Changes to a minibinder against a DUF4440 domain-containing protein

The site on this DUF4440 domain-containing protein from Erythrobacteraceae posed a problem of mixed chemistry. Its strands and loops set methionines, leucines and aromatic rings among hydroxyl groups and charges of both signs. A helical binder of 73 residues had to cover the greasy patches without leaving polar groups buried and unpaired. Nothing here was made or assayed; all structures and binding effects were computed.

Target sequence: MADIQDRIEVLENRLMRAWLHQSAGEIRNLVQADCLMMFGTAPPVLLDRPSFIAGLERGLRCDAFRFHEVTARAYGKTAWFTGHAELDLAIGARRWTGNFLITDMWRKGTVRRRWKLAERSIAMAENNSQLSDAILALQLWR

Starting binder sequence: MKRRRADREFLRGFLEAARLHLEAARNPESYAKIIRFYERLARNPDLPREFRRVARRLARIFRRALREFLRRR

A model of the two together, with the target as the first chain:
């Protein structure tokens, strides 16, 4: 149990560093192709992996992150993570800094047997409709 | 091991996330992506039976919501 929490925490930090460094390749390594990323803004907005990756080119950035108060649980090849995180998010010239709650589901693949993110939820402590609109503009689907 | 208490905590968070998914579903493809997610959870043998049951019910709820969304056109 402690080993799996340590492993998931390493993966969580890798994922946030991949966002910080805007590495589409590392995002593809860590995130399932059909992963849903829910931003719990007002109103909530979904991105999929293609939208998130394309968003990196459109200035979707995380310029800083720090996790605190993290917890992870595993059920076989599925693991859940919850962590409070101070994030410095930006979309283009707009910036949002503060405390967020990240809740992630990871799954271990059957072929390569690697953990990949299957679902992410990033909730703000405060409502932010401007962030919601900016994230919605990154959706590639209708 | 206190897995039962922790399981209930994650189940509660799971249901709260479902509320956010419903609010975020604003077009047919968003509904489809959410339905697929819950259907995969319902088929995941690693998860406790209660999680799978809830995921199955949520998938049905989102399918009905999608049908109602399409009917309003």
């Amino acid at each position: 149990m402690a080993d799996i929490q340590d492993r998931i925490e390493v993966l969580e930090n890798r994922l946030m560093r991949a966002w910080l460094h805007q590495s589409a390749g590392e995002i593809r390594n860590l995130v399932q192709a059909d992963c849903l990323m829910m931003f719990g803004t007002a109103p909530p907005v979904l991105l999929d992996r293609p939208s998130f990756i394309a968003g990196l080119e459109r200035g979707l950035r995380c310029d800083a992150f720090r996790f605190h108060e993290v917890t992870a649980r595993a059920y076989g090849k599925t693991a859940w993570f919850t962590g409070h995180a101070e994030l410095d998010l930006a979309i283009g010239a707009r910036r949002w800094t503060g405390n967020f709650l990240i809740t992630d589901m990871w799954r271990k693949g059957t072929v390569r047997r690697r953990w990949k993110l299957a679902e992410r939820s990033i909730a703000m402590a405060e409502n932010n409709s401007q962030l919601s609109d900016a994230i919605l503009a990154l959706q590639l689907w209708r | 091991m206190k897995r039962r208490r922790a399981d209930r905590e994650f189940l509660r968070g799971f249901l709260e996330a479902a509320r956010l998914h419903l609010e975020a579903a604003r077009n047919p493809e968003s509904y489809a992506k959410i339905i697929r997610f819950y259907e995969r959870l319902a088929r995941n043998p690693d998860l406790p039976r209660e999680f799978r049951r809830v995921a199955r019910r949520l998938a049905r709820i989102f399918r009905r919501a999608l049908r109602e969304f399409l009917r309003r056109r």

Every change was made in the binder, and each design was built on and compared with the current lead, initially the starting sequence.

Design 1. Phe10Ala/Asp46Leu replaced a helix 1 ring lying against target Arg73 and Trp80, and a loop aspartate that touched target Gly76 and hydrogen-bonded to the Lys77 backbone. If both changes were made, the prediction ran, the binder would bind far worse. No reliable complex emerged. Alanine gave up most of the ring's surface and leucine could not form the hydrogen bond, so either might have been responsible.

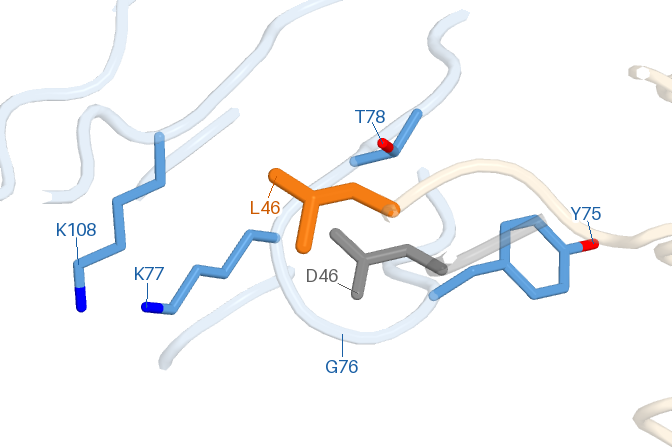
Asp46Leu near target Tyr75, Gly76, Lys77 and Thr78, with the old side chain gray, the new one orange and target residues blue. Each close-up shows one of several predicted models, with close polar atoms joined by dashes; the text counts only contacts that most of the models share.

Design 2. Glu23Leu/Glu29Ala removed two glutamates, the first resting on target Pro44 and the second on target Trp141. The pair severely compromised predicted affinity, and the binder could not be placed with confidence. The old contacts did not explain so large an effect, although losing two acids from an arginine-rich binder may have mattered.

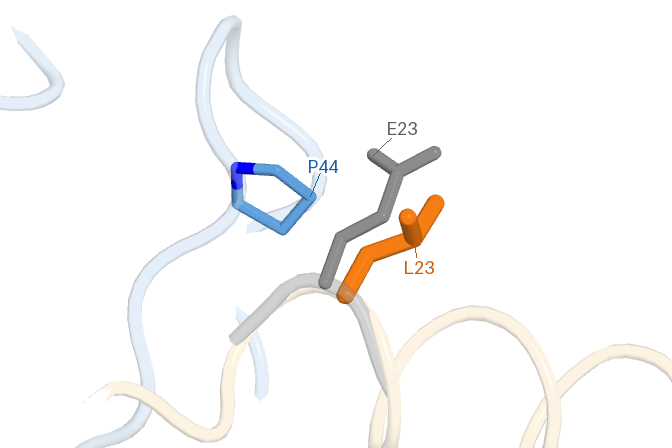
Glu23Leu beside target Pro44.

Design 3. Leu20Arg/Arg40Glu changed a helix 1 leucine touching target Met38 and Pro44, and a helix 2 arginine salt-bridged to target Asp34. In their presence, predicted binding appeared greatly enhanced, and this became the current lead. Arg20 kept the leucine's contacts and added hydrogen bonds to target Ser121 and the Gly40 backbone. Glu40 paired with target Arg107, despite lying near the like-charged Asp34. Arginine's long stem and polar tip seemed suited to a greasy patch with a polar rim, but the two changes shared the credit.

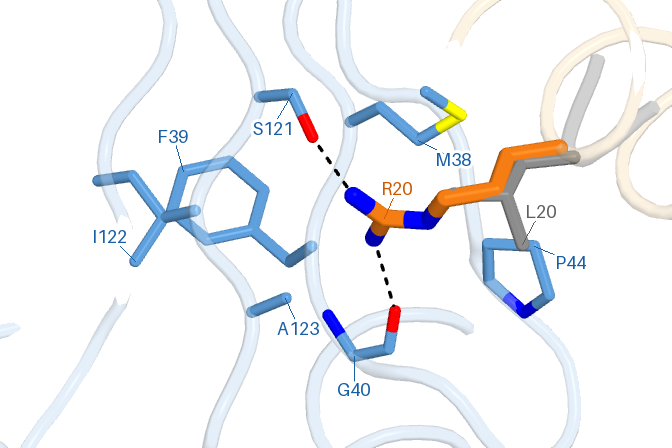
Leu20Arg among target Met38, Gly40, Pro44 and Ser121.

Design 4. Gly13Gln/His21Leu altered a glycine with no steady partner and a histidine that touched target Met38 and hydrogen-bonded to target Glu119. With these changes, the binder was expected to bind worse. Gln13 only grazed target Thr82 and Thr103. Leu21 kept Met38 but lost Glu119, and binder Ala24 left target Leu46. Withdrawing a polar partner from the target's carboxylate was a plausible cost.

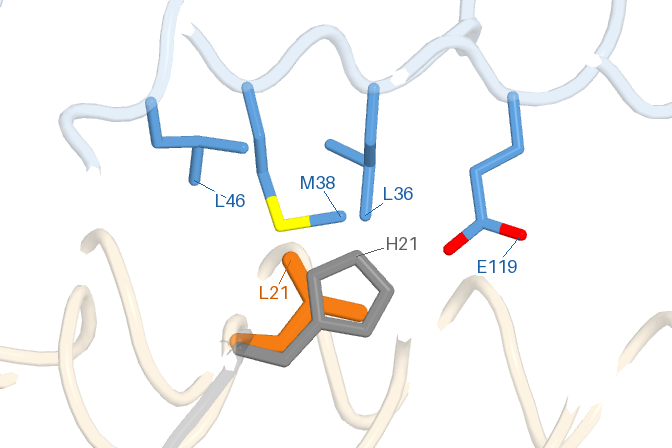
His21Leu near target Leu36, Met38, Leu46 and Glu119.

Design 5. Gly13Gln/Asp46Glu combined the same glycine replacement with a longer acid in the loop, where aspartate had met target Gly76 and Lys77. The combination compromised predicted affinity. Gln13 again just brushed the two target threonines, while Glu46 touched Lys77 but lost Gly76 and the backbone hydrogen bond. The extra methylene may have misplaced the carboxylate in this design.

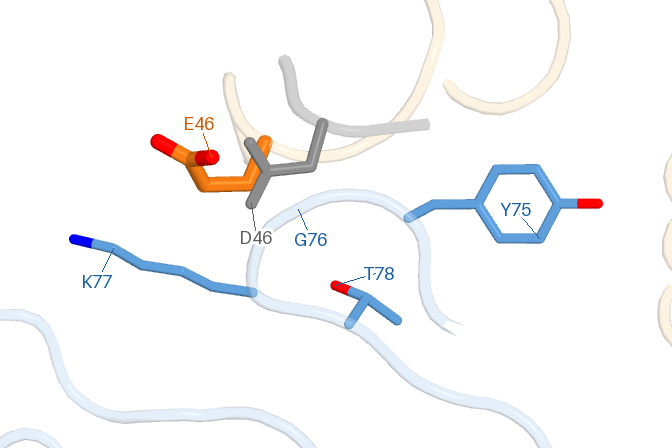
Asp46Glu beside target Gly76 and Lys77.

Design 6. Arg3Asp/Asp46Glu reversed a charge that only skimmed target Arg73, and again lengthened the acid facing target Gly76 and Lys77. With this pair present, modelled binding appeared greatly diminished. Asp3 formed no salt bridge, Glu46 kept the aspartate's contacts, and binder Phe51 lost target Tyr75. The contacts at the changed positions offered no explanation for the drop.

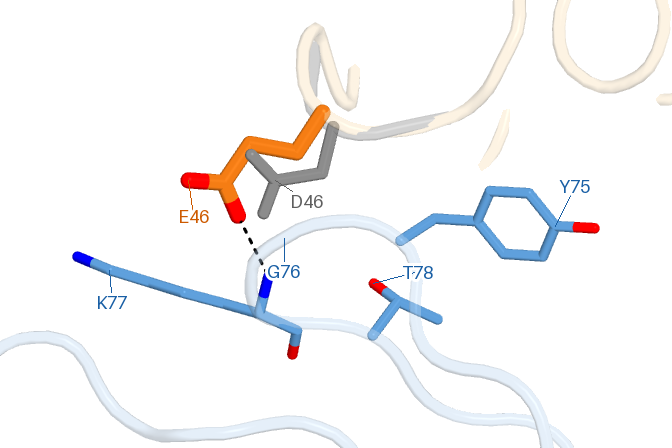
Asp46Glu with target Tyr75, Gly76, Lys77 and Thr78.

Design 7. Gly13Gln/Phe14Met changed the contact-free glycine and its neighbor, a ring resting on target Trp80. If both were introduced, the binder was predicted to bind better, and it became the current lead. Gln13 now hydrogen-bonded to target Thr82, whereas Met14 had no steady partner. Since Gln13 had also appeared in two weaker designs, its value probably depended on context; removing the adjacent ring may have let it reach the hydroxyl.

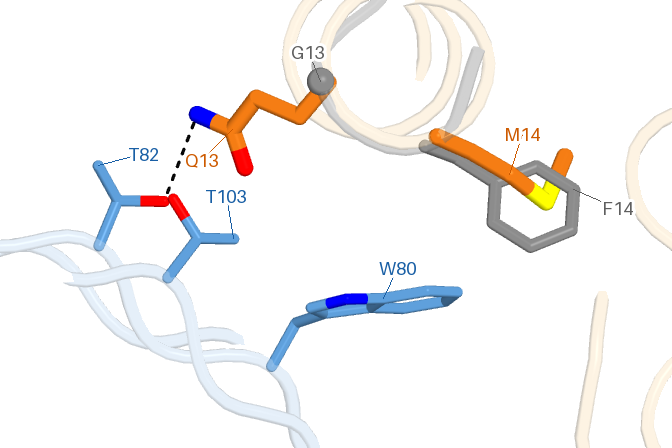
Gly13Gln/Phe14Met near target Trp80, Thr82 and Thr103.

Design 8. Ser30Lys/Leu47Asn replaced a serine hydrogen-bonded to target Trp141 and a loop leucine lying against target Tyr75 and Thr78. These changes sharply reduced predicted affinity, leaving no trustworthy binding arrangement. A long, charged lysine may have fitted poorly beside the tryptophan, or asparagine may have been too polar to cover the tyrosine.

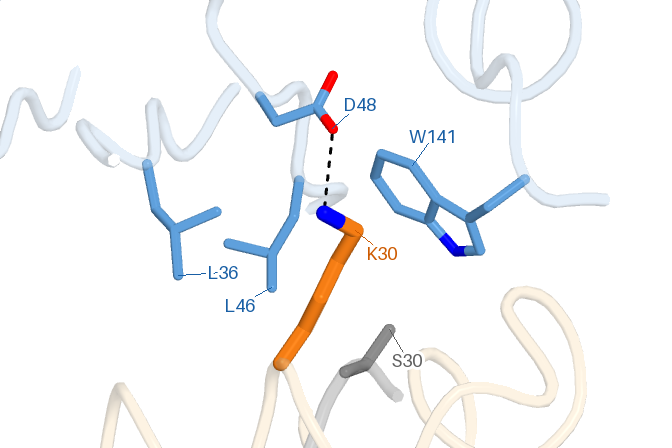
Ser30Lys near target Leu36, Leu46, Asp48 and Trp141.

Design 9. Glu29Leu/Phe51Leu changed the glutamate against target Trp141 and a helix 3 ring touching target Tyr75 and Trp80. In their presence, computed binding appeared much weaker. Leu29 still reached Trp141, but Leu51 held neither aromatic partner. Helix 1 also resettled, with Ala6 leaving target Arg73 and Ala6, Asp7 and Phe10 making new contacts with Tyr75. Leucine was probably too short to stand in for the ring.

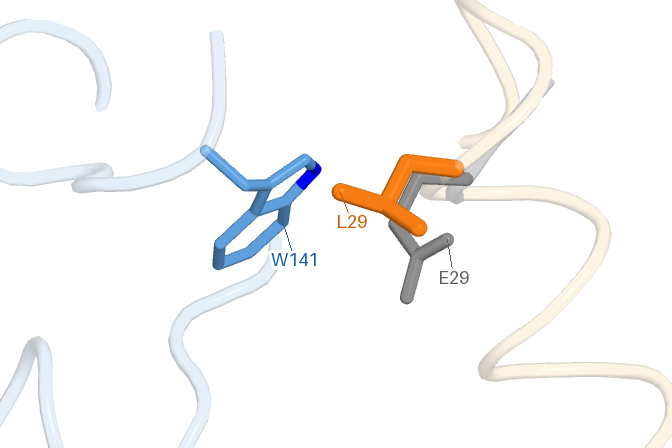
Glu29Leu beside target Trp141.

Design 10. Glu16Arg/Asp46Glu reversed a charge with no steady target contact and lengthened the loop aspartate, which in this lead hydrogen-bonded to target Thr78 as well as the Lys77 backbone. With both changes, the binder was expected to bind far worse. Arg16 found no partner, and Glu46 kept Gly76 and Lys77 but lost Thr78. Binder His21 shifted from target Leu36 to Glu119. These small differences hardly accounted for the result, though the added positive charge may have contributed.

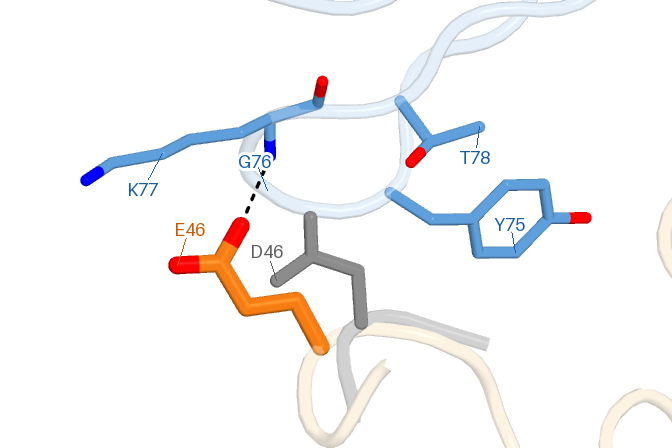
Asp46Glu near target Gly76, Lys77 and Thr78.

Design 11. Ala6Ile/Asp46Glu enlarged an alanine touching target Arg73, along with the aspartate that held target Gly76, Lys77 and Thr78. The pair badly compromised predicted affinity. No dependable complex was obtained, so neither new side chain could be assessed and the cause remained unclear.

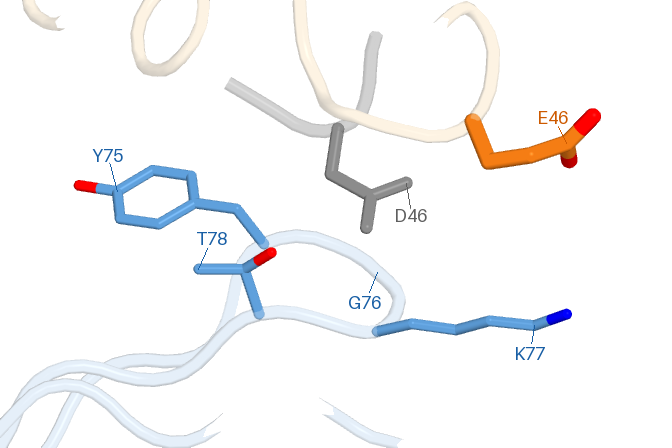
Asp46Glu near target Gly76, Lys77 and Thr78, with the variant laid onto the earlier design's pose.

Design 12. Lys33Ile/Phe37Gly changed two helix 2 residues. The lysine had touched target Leu36 and Trp141 and paired with target Asp48, while the ring had covered target Leu36, Met105 and Glu119. With these changes present, predicted binding appeared greatly diminished, and the binder found no convincing placement. Isoleucine could not supply the salt bridge, and glycine probably both left a cavity and loosened the helix.

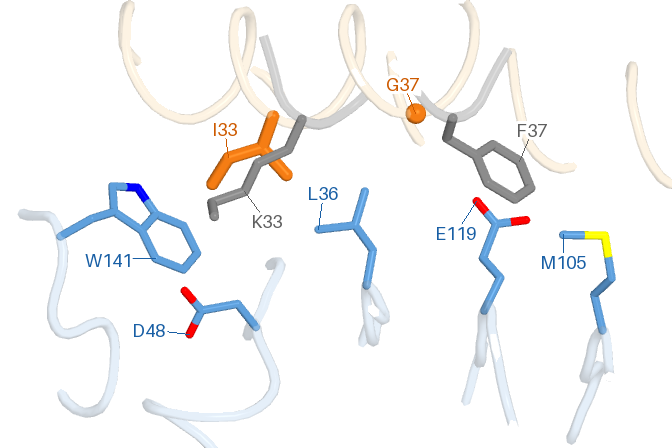
Lys33Ile/Phe37Gly among target Leu36, Asp48, Met105, Glu119 and Trp141.

Design 13. Asp7Gly/Phe10His replaced an aspartate hydrogen-bonded to target Tyr75 and the ring against target Arg73 and Trp80. If both were changed, the binder was predicted to bind far worse. Its position on the target became uncertain. Glycine had no side chain to offer the tyrosine, and histidine was smaller and more polar than phenylalanine, so this end of helix 1 probably lost its hold.

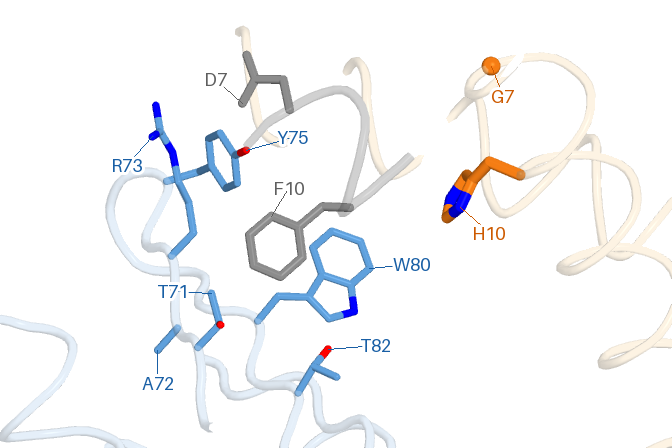
Asp7Gly/Phe10His near target Arg73, Tyr75 and Trp80, with the variant superposed on the earlier design's pose.

Design 14. Gln13Leu/Leu47Lys removed the amide bonded to target Thr82 and put a charge in place of the leucine against target Tyr75 and Thr78. The changes cut predicted affinity steeply, and the binder sat in a different pose. Leu13 now touched target Met38 and Pro44, while Lys47 paired with target Glu69 and hydrogen-bonded to target His84. These contacts evidently did not make up for the original arrangement. As in design 8, a polar residue at binder position 47 accompanied its loss.

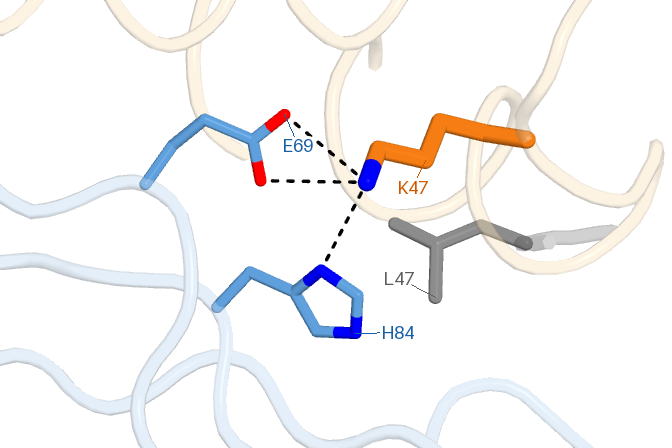
Leu47Lys with target Glu69 and His84, the old binder laid onto the new pose.

Design 15. Leu41Lys/Phe51Leu changed a helix 2 leucine against target Met105 and the ring against target Tyr75 and Trp80. In their presence, modelled binding appeared much diminished. Lys41 traded Met105 for a salt bridge with target Glu119, and Leu51 again had no steady partner. Helix 1 shifted, separating binder Phe10, Gln13 and Arg20 from target Arg73, Thr82 and Pro44, respectively. The new ion pair apparently could not repay the lost nonpolar contacts.

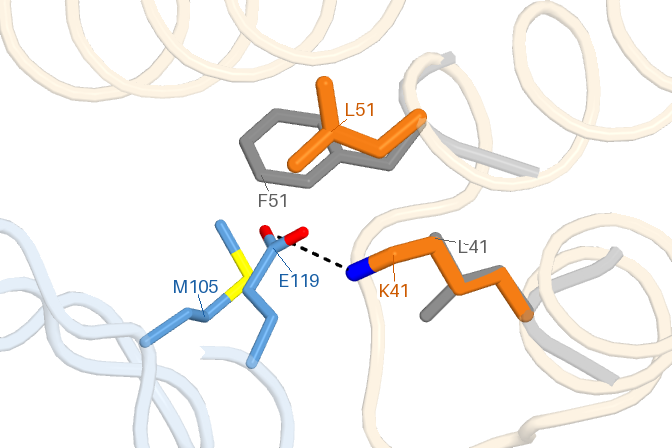
Leu41Lys/Phe51Leu with target Met105 and Glu119, the old binder superposed on the new pose.

Design 16. Asp7Glu/Arg20Phe lengthened the acid bonded to target Tyr75 and replaced the arginine that lay on target Met38 and Pro44 and hydrogen-bonded to target Gly40 and Ser121. With both changes, the binder was expected to bind far worse. No credible complex resulted. Phenylalanine could not reproduce the arginine's hydrogen bonds, and glutamate may have overshot the tyrosine.

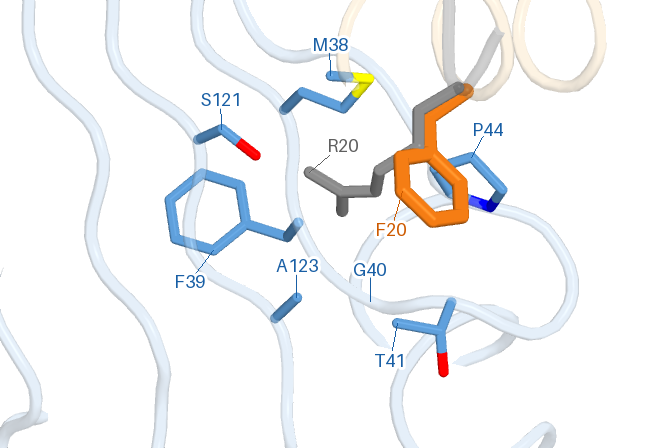
Arg20Phe near target Met38, Gly40, Pro44 and Ser121, with the variant laid onto the earlier design's pose.

Design 17. Ala6Ile/Ala17Asn enlarged two helix 1 alanines, one touching target Arg73 and the other just reaching target Met38. The pair boosted predicted affinity and became the current lead. Ile6 stayed against Arg73, while Asn17 settled on Met38 and hydrogen-bonded to target Thr103. Binder Phe10 gained target Thr71 and Phe81, and Gln13 traded its Thr82 bond for contact with Thr103. The small amide seemed to suit a spot between a methionine and a hydroxyl. Asn17 was never tried alone, but it was the likelier contributor, since Ile6 had also been in design 11.

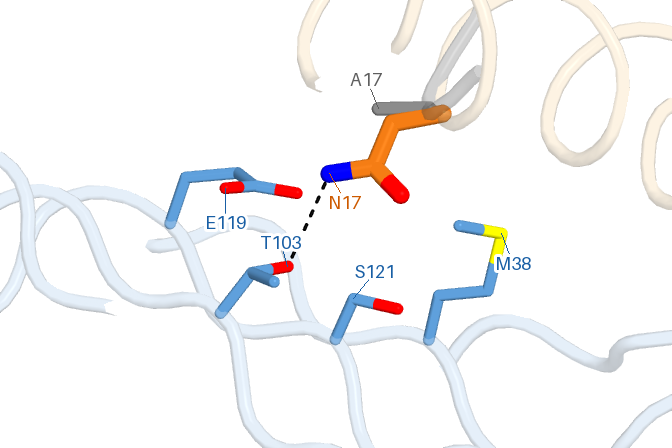
Ala17Asn among target Met38, Thr103, Glu119 and Ser121.

Design 18. Asp7Asn/Leu11Val neutralized the aspartate, here salt-bridged to target Arg73 and hydrogen-bonded to target Tyr75, and shortened a leucine with no steady target contact. With these present, predicted binding appeared greatly diminished. Neither new residue held the target, and binder Phe10 lost target Thr71, although binder Lys33 gained target Leu36. Because asparagine nearly matches aspartate in shape, the missing charge was the likely cause, though valine may also have weakened the helix.

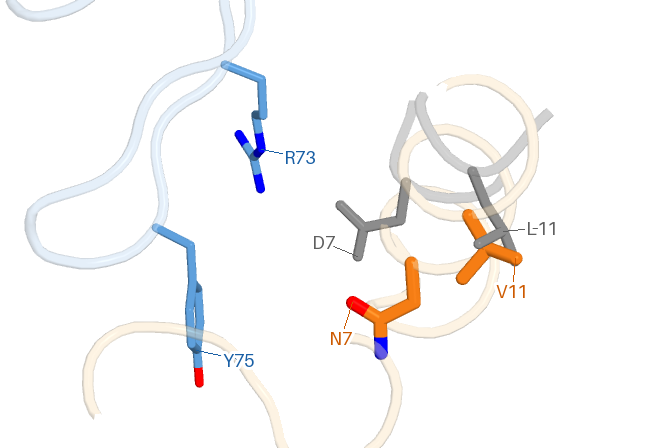
Asp7Asn/Leu11Val near target Arg73 and Tyr75.

Design 19. Ser30Ile/Asp46Glu replaced the serine bonded to target Trp141 and the aspartate facing target Gly76 and Lys77. If both changes were made, the binder was predicted to bind about equally well, and the current lead was retained. Ile30 exchanged the hydrogen bond for nonpolar contact with target Leu36 and Trp141, while Glu46 kept Gly76 and the Lys77 backbone bond. Binder Glu29 and Lys33 left Trp141, Asn27 reached it, and His21 moved from target Leu36 to Glu119. Gains and losses seemed to cancel, and Glu46 was evidently tolerable in this setting.

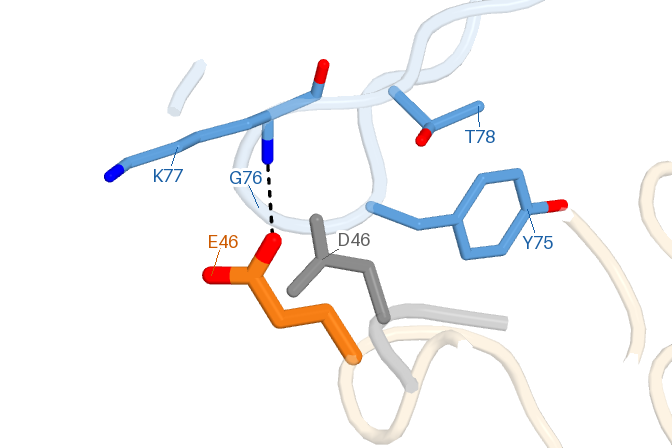
Asp46Glu alongside target Tyr75, Gly76, Lys77 and Thr78.

The best overall was design 17, which carried Ala6Ile/Gly13Gln/Phe14Met/Ala17Asn/Leu20Arg/Arg40Glu. Its interface was modelled with confidence, and it was predicted to bind far better than the starting binder.

Final binder sequence: MKRRRIDREFLRQMLENARRHLEAARNPESYAKIIRFYEELARNPDLPREFRRVARRLARIFRRALREFLRRR

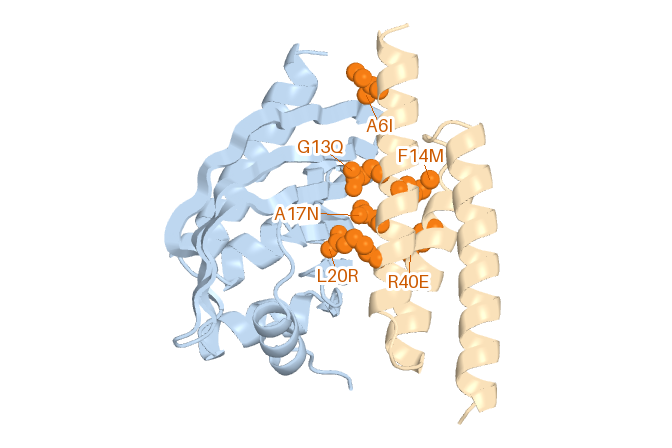
The whole final complex, with the target pale blue, the binder pale orange and side chains that differ from the start as orange spheres.

The predictions favored nonpolar anchors interspersed with well-placed polar groups, though paired changes left each assignment an inference. Around target Arg73, Tyr75 and Trp80, they favored a short acid at binder position 7, phenylalanines at 10 and 51, and leucine at 47. Along the middle of helix 1, they favored side chains able both to cover surface and to hydrogen-bond: Gln13, paired with Met14, near the target threonines; Asn17 at target Met38 and Thr103; Arg20 reaching target Gly40 and Ser121; and His21 near target Met38 and Glu119.

On helix 2, the preferred designs kept Phe37 and Leu41 over target Met105, with Lys33 facing target Asp48 and Glu40 facing target Arg107. Binder position 30 accepted serine or isoleucine beside target Trp141. At binder position 46, aspartate was the safer partner for the target Lys77 backbone, since no design with glutamate improved on its lead.

The predictions argued against shrinking the aromatic anchors, making binder positions 41 or 47 polar, altering Asp7, or stripping the hydrogen-bonding tip from Arg20. They also gave no support to trading established nonpolar contact for a new salt bridge.